Nanobody edits against an M67 family metallopeptidase

The target was an M67 family metallopeptidase from a Chloroflexota bacterium, possibly a single domain of it: MTLRVPAPVMDRMREHLEAGYPQEACGALIGSAEDAVYRVTDFRPMRNTITDRPRDRYALDPLEQLQVQKDAEARGLEIIGFAHSHPDHPPVPSRFDADHAWTFYSYVVAAVDKGRLREARAWRLNERQSFDEEPLVVLPPPPAGAGPGGD

The starting nanobody, numbered sequentially along its chain, was: QVQLQESGGGLVQPGGSLRLSCAASGRISRNFVMGWFRQAPGKGREFVASISWSGGTTDYTDSVKGRFTISRDNAKNTMYLQMNNLKPEDTATYYCARRLPFLPRDTPELYDHWGQGTQVTVSS

Backbone model:
Amino acid sequence: MTLRVPAPVMDRMREHLEAGYPQEACGALIGSAEDAVYRVTDFRPMRNTITDRPRDRYALDPLEQLQVQKDAEARGLEIIGFAHSHPDHPPVPSRFDADHAWTFYSYVVAAVDKGRLREARAWRLNERQSFDEEPLVVLPPPPAGAGPGGD
Amino acid sequence: QVQLQESGGGLVQPGGSLRLSCAASGRISRNFVMGWFRQAPGKGREFVASISWSGGTTDYTDSVKGRFTISRDNAKNTMYLQMNNLKPEDTATYYCARRLPFLPRDTPELYDHWGQGTQVTVSS
């Protein structure tokens, strides 16, 4: 399994996850899922609804999640995963993350050390209710001067 | 947009069996849970059973455990509800719908793409 993320989408994800420091920030990965490859098209920032332990936990509002899925479907896409930050902790899922995960989705965990994203890793829940790491491939932007995006 | 259509309802005696089908007009994404609800006259929609589309994880309301079996055929985009040992209190209109897997099973407002319903009547 592999998660592919365009660099501009990674930048938007980084900005949101850094802005939430020192609390966990989260959002949805929007794209398409094939057998072995999840292709991210967009990142949708979402609110972390945890109020009692926001430095080491996150939770998403059910109605917001449903609306995000509907918005994605209107574009011919779907929620294929989620990203969240670990403020001042490694990019490794917690037991809380595993207890609240689902096998279809890819999970990006980002270490945000002192407000700066240091490292992000992608994970997938297996049938034993534990996470296996999968490759996170950041796709570079087009070369400078190519097409409409040239300088 | 995926549309859902139930079939297989009918009139049956107590102790009898029926098999309901919920056919989708297109591919059901593996990130969904498909569910059955029922609604008796003058009552709200009640959760009956659900199945995850990717892993086949099933869930049942207590009153149907051991009598009803939910299943799926991903290739046919069809979910089934095998109903055995039917009782008069199972009489209702049965609906299929979908939800995201991490949403509460028994909150109809969080399901979408509802079918039109199929009537099940259990009467002697």
């Amino acid at each position: 399994m592999t998660l592919r993320v365009p660099a501009p989408v990674m930048d938007r994800m980084r900005e949101h996850l850094e802005a939430g420091y020192p609390q966990e920030a989260c959002g949805a990965l929007i794209g398409s899922a094939e057998d072995a490859v999840y292709r991210v098209t967009d990142f949708r920032p979402m609110r972390n609804t945890i109020t009692d332990r926001p430095r080491d936990r996150y939770a998403l509002d059910p109605l917001e999640q449903l609306q995000v899925q509907k918005d994605a479907e209107a574009r011919g896409l779907e929620i294929i995963g989620f990203a969240h930050s670990h403020p001042d902790h490694p990019p490794v899922p917690s037991r809380f993350d595993a207890d609240h995960a689902w096998t279809f989705y890819s999970y990006v965990v980002a270490a945000v050390d002192k407000g700066r994203l240091r490292e992000a890793r992608a994970w997938r829940l297996n049938e034993r209710q534990s996470f296996d790491e999968e490759p996170l491939v950041v796709l570079p932007p087009p070369p400078a001067g190519a097409g409409p995006g040239g300088d | 947009q995926v549309q859902l259509q139930e079939s297989g309802g009918g009139l049956v005696q107590p102790g009898g069996s029926l098999r309901l089908s919920c056919a989708a007009s297109g591919r059901i994404s593996r990130n969904f849970v498909m569910g059955w609800f029922r609604q008796a006259p003058g009552k709200g929609r009640e959760f009956v059973a659900s199945i995850s589309w990717s892993g086949g994880t099933t869930d049942y309301t207590d009153s149907v455990k051991g009598r009803f079996t939910i299943s799926r055929d991903n290739a046919k985009n069809t979910m089934y509800l095998q109903m055995n040992n039917l009782k008069p209190e199972d009489t209702a209109t049965y609906y299929c719908a979908r939800r995201l897997p991490f949403l509460p099973r028994d909150t109809p407002e969080l399901y979408d793409h509802w079918g039109q319903g199929t009537q099940v009547t259990v009467s002697s």

Every structure and outcome here was predicted by computation, and none was measured in a laboratory.

Trial 1 made N31→H + P101→A and was predicted to diminish binding. In the starting nanobody, N31 in CDR1 lay against target F104 and Y105, and P101 in CDR3 against target W102 and Y105. The variant could not be placed reliably, so any loss of packing on this aromatic patch was only an inference.

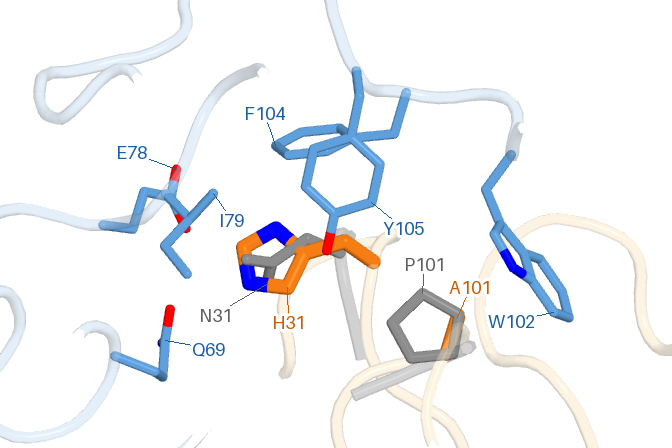
N31→H + P101→A near target W102, F104 and Y105, with old side chains gray, new ones orange and target residues blue. Only one of the repeated predictions is pictured each time, with dashes for its possible hydrogen bonds; only those that persist from model to model count as bonds in the text.

Trial 2, P101→M + D112→W, was predicted to be neutral. Methionine kept the proline's partners and added target F104. Tryptophan replaced a CDR3 aspartate that sat near the like-charged target E73, and rested on target L66, Q69 and K70. The extra contacts brought no net gain, and the starting design remained the running best.

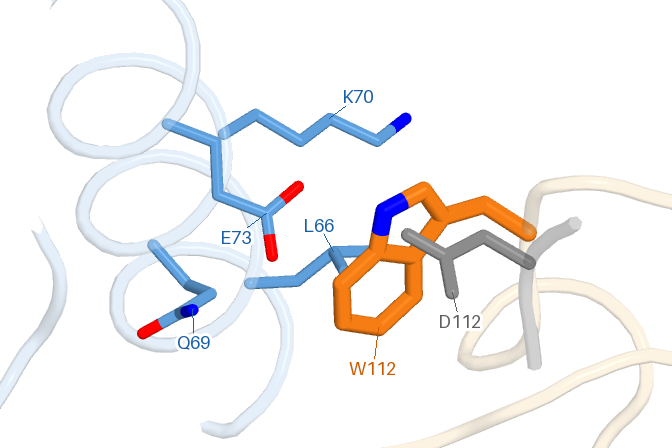
D112→W beside target L66, Q69, K70 and E73.

With F102→L + L103→G in CDR3, trial 3 improved the modelled interface and became the running best. Phenylalanine had contacted target Q65, F82 and Y105, whereas leucine met L60, P62 and Q65. Glycine gave up most of L103's contact with target P62. Elsewhere, binder N31 gained a hydrogen bond to target Q69, and binder L100 and D112 reached target L66. Smaller side chains may have let the loop settle against the target helix, though neither edit could be credited alone.

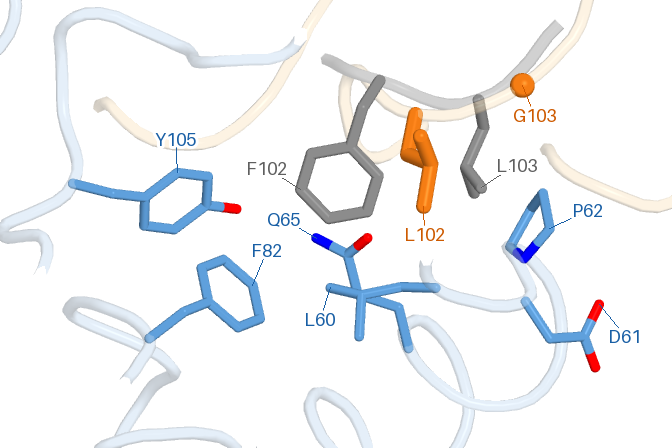
F102→L + L103→G near target L60, P62, Q65, F82 and Y105.

In trial 4, L100→I + P104→I in CDR3 was computed to be strongly unfavorable. Binder L100 had lain along target Q65, L66 and Q69, while P104 had no stable partner. No dependable pose emerged. Isoleucine branches closer to the backbone than leucine and may have fitted that helix face poorly.

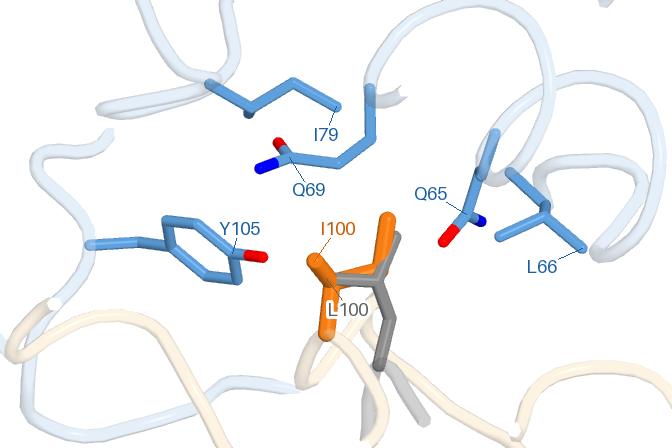
L100→I beside target Q65, L66 and Q69.

Trial 5 introduced R30→K + D112→Y, and predicted binding diminished sharply. Binder R30 in CDR1 had rested on target F104, and D112 on target L66. Lysine keeps the charge but lacks arginine's flat group, which suits an aromatic neighbor. With the variant's placement uncertain, that explanation remained tentative.

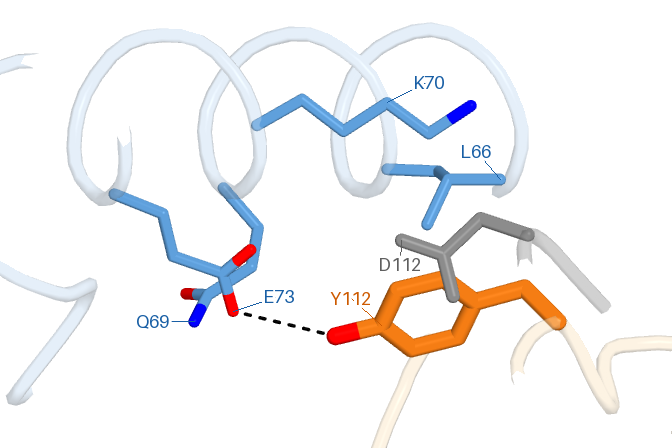
D112→Y near target L66, K70 and E73.

The modelled interface deteriorated in trial 6, V33→I + D112→Y. Isoleucine in CDR1 touched target W102 as valine had. Tyrosine packed against target L66 and K70 and hydrogen-bonded to E73, but binder N31 lost its bond to target Q69. The local gain may have come at a cost elsewhere.

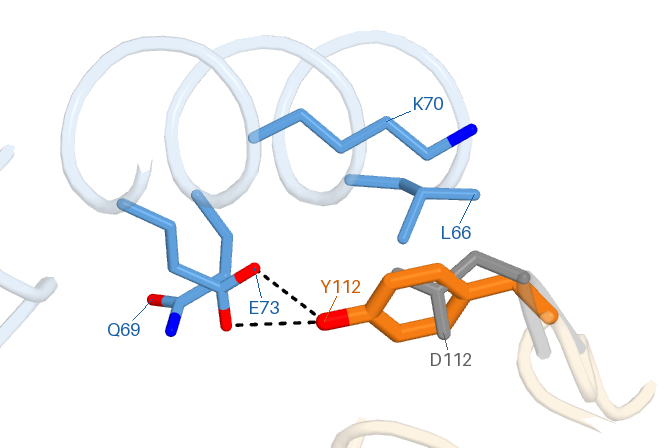
D112→Y with target L66, Q69, K70 and E73.

Trial 7 combined V33→I + P104→I and was predicted to be strongly deleterious. Binder V33 had contacted target W102, P104 had made no lasting contact, and the variant found no convincing pose. The contacts did not explain so large a drop.

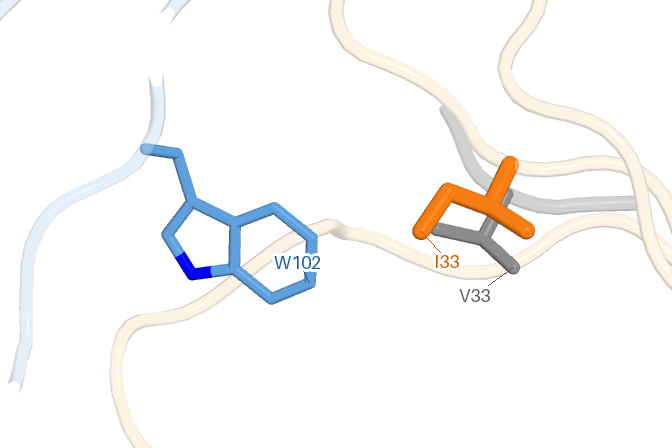
V33→I next to target W102.

For trial 8, L100→I + D112→N, the computed result was highly unfavorable. Both original side chains had touched target L66, and the new complex could not be modelled with confidence. Removing the negative charge near target E73 did not rescue a design carrying I100.

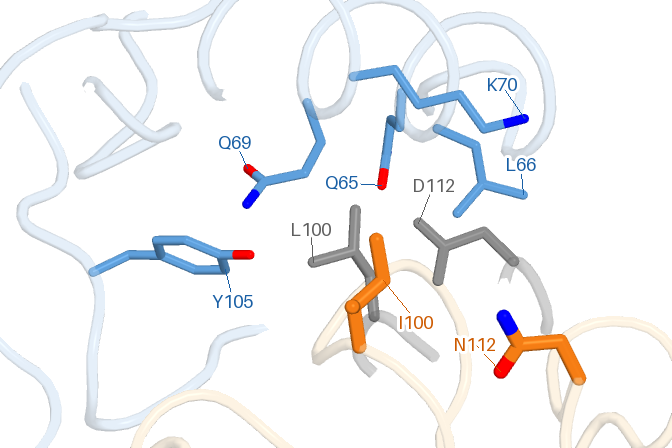
L100→I + D112→N near target Q65, L66, Q69 and K70.

Trial 9, L100→F + P101→M, was predicted to diminish binding greatly. Phenylalanine kept the leucine's partners and added target I79, while methionine kept target W102 and added Y105. Binder F32 reached target L66, but binder L102 left target L60 and P62 for F82 and W102. The added bulk probably pushed CDR3 out of its earlier seat.

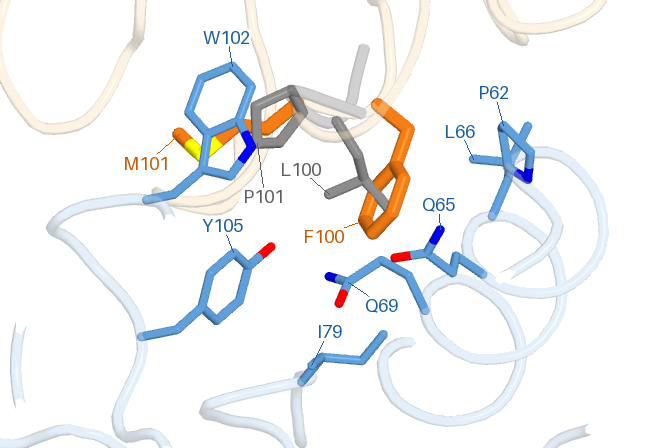
L100→F + P101→M among target Q65, L66, Q69, I79, W102 and Y105.

L100→Y + P101→L, in trial 10, was also computed to be very unfavorable. No reliable pose replaced the packing of binder L100 on the target helix and P101 on target W102. Enlarging both neighbors may again have crowded the loop.

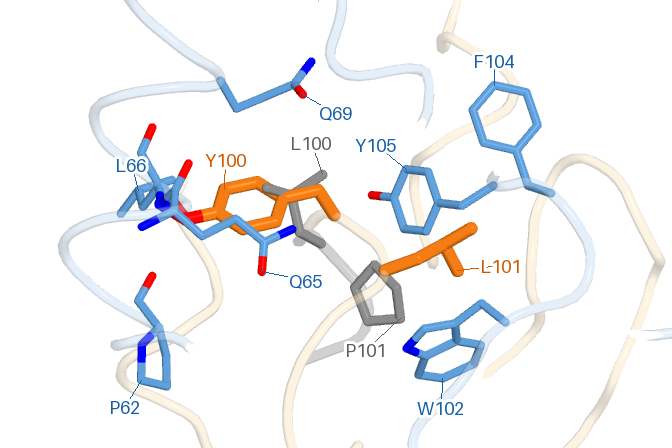
L100→Y + P101→L near target Q65, L66, Q69 and W102.

Trial 11 made R98→K + L102→F in CDR3, and the modelled interface deteriorated badly. Arginine's salt bridge to target E73 vanished, perhaps because lysine was too short. Phenylalanine traded target L60 for L66. Binder P101 gained a backbone hydrogen bond to target W102, and binder R105 packed on the same residue. However, binder R30 left target F104, and N31 lost its hydrogen bonds to target Q69 and the I79 backbone, suggesting that the nanobody had shifted.

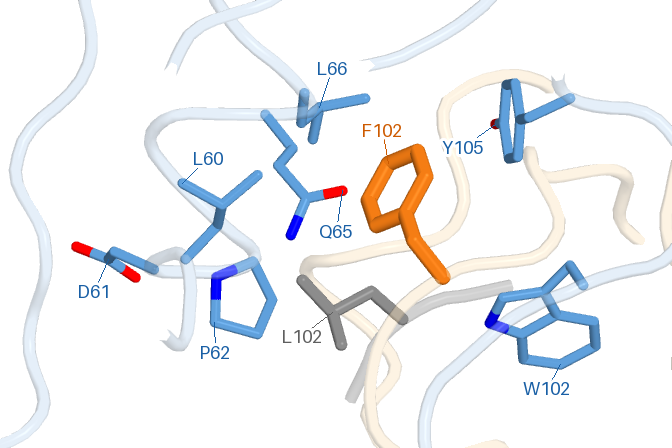
L102→F near target L60, P62, Q65 and L66.

In trial 12, S54→L + L102→M left predicted binding essentially unchanged and was not kept. Leucine in CDR2 packed against target T103 and F104, which serine had only grazed. Methionine retained target L60, P62 and Q65, consistent with a site that accepts flexible aliphatic side chains.

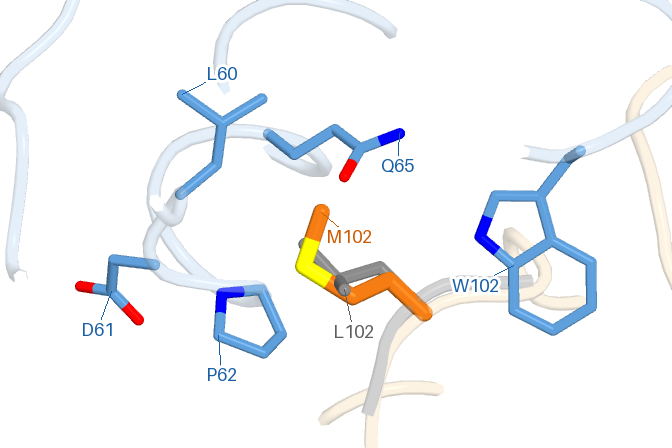
L102→M beside target L60, P62 and Q65.

Trial 13 paired L102→F + D112→Y and was predicted to be severely deleterious. Binder L102 had sat on target L60, P62 and Q65, and D112 on target L66, but the variant had no trustworthy pose. Each edit had already appeared in a poorer design, so either could have been responsible.

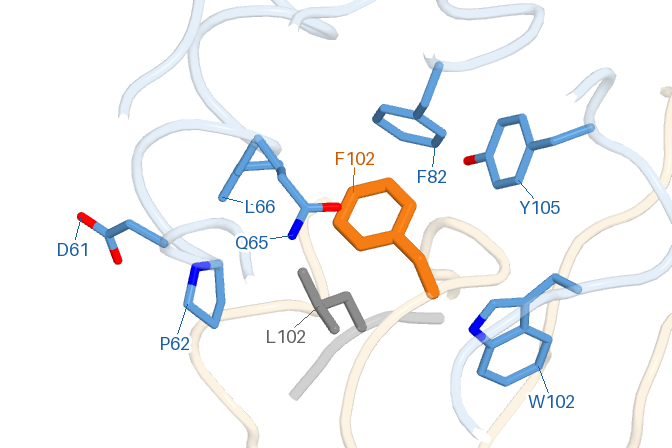
L102→F near target P62, Q65 and L66.

Predicted binding fell steeply in trial 14 with R98→N + P101→F. Short, neutral asparagine could not reproduce the salt bridge to target E73, and phenylalanine was far larger than the proline that had met target W102. Both were plausible causes, but the pose was too uncertain to tell.

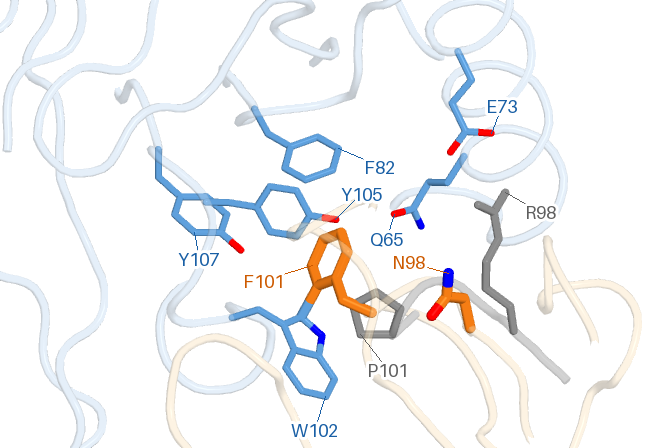
R98→N + P101→F near target E73, W102 and Y105.

Trial 15, P104→I + L110→Y in CDR3, was predicted to boost binding and became the running best. Isoleucine, like proline, had no stable target partner. Tyrosine kept leucine's contacts with target P62 and L63, and its ring may have covered that nonpolar patch better. The edits were not separated, but I104 was evidently acceptable here despite trials 4 and 7.

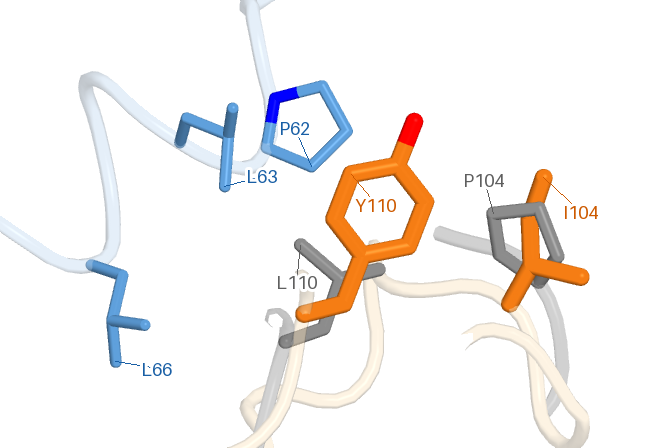
P104→I + L110→Y, with target P62, L63 and L66.

Trial 16 introduced L100→N + Y110→M, computed to be strongly unfavorable. The original residues had covered the target helix from P62 to Q69, and no credible pose remained. A smaller, polar residue at binder position 100 probably suited target L66 poorly, though losing the tyrosine could also have mattered.

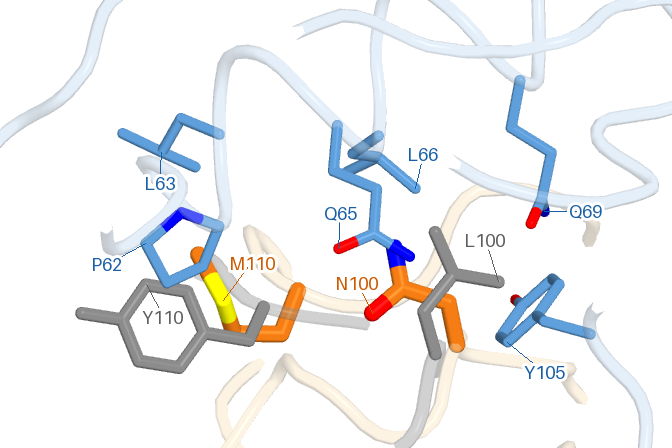
L100→N + Y110→M near target P62, L63, Q65, L66 and Q69.

In trial 17, V33→I + S54→G was predicted to be beneficial and was carried forward. Binder V33 no longer held a steady target contact, and isoleucine made none. Glycine removed serine's faint touch on target T103. The contacts did not account for the gain, although a change in loop shape was possible.

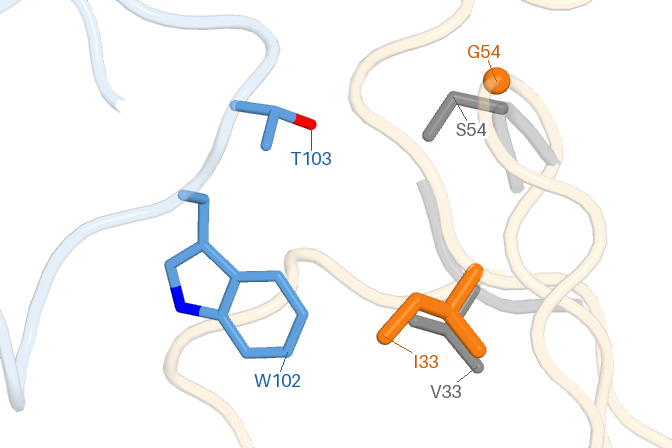
V33→I + S54→G near target W102 and T103.

The best design overall carried V33→I + S54→G + F102→L + L103→G + P104→I + L110→Y. It was predicted to bind far better than the start, with a moderately confident interface. Its sequence was: QVQLQESGGGLVQPGGSLRLSCAASGRISRNFIMGWFRQAPGKGREFVASISWGGGTTDYTDSVKGRFTISRDNAKNTMYLQMNNLKPEDTATYYCARRLPLGIRDTPEYYDHWGQGTQVTVSS

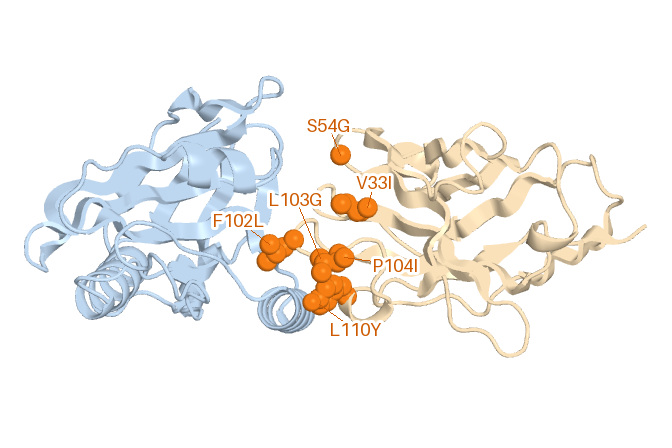
The whole final complex, with the target pale blue, the binder pale orange and side chains that differ from the start as orange spheres.

The predictions favored a binder whose CDR3 fitted closely along the target helix: leucine at 100 on target Q65, L66 and Q69, leucine or methionine at 102 on target L60, P62 and Q65, and tyrosine at 110 on target P62 and L63. Binder R98 paired with target E73, and binder D112, despite its early proximity to that acid, ended in a salt bridge with target K70. On the target's aromatic patch, binder P101 met W102, R30 met F104, and N31 met F104 and Y105 while hydrogen-bonding to the I79 backbone. Binder S29 bonded to target E78, and F32 rested on target Q69. The favored glycines at binder positions 54 and 103 and isoleucines at 33 and 104 added no clear contacts, and the isoleucines' fortunes depended on the accompanying edits.

The predictions argued against replacing binder L100 or R98, restoring phenylalanine at 102, or placing tyrosine at 112, although all of these were tested only alongside another edit. Extra bulk and extra contacts were not enough, and the models favored side chains that left CDR1 and CDR3 seated together.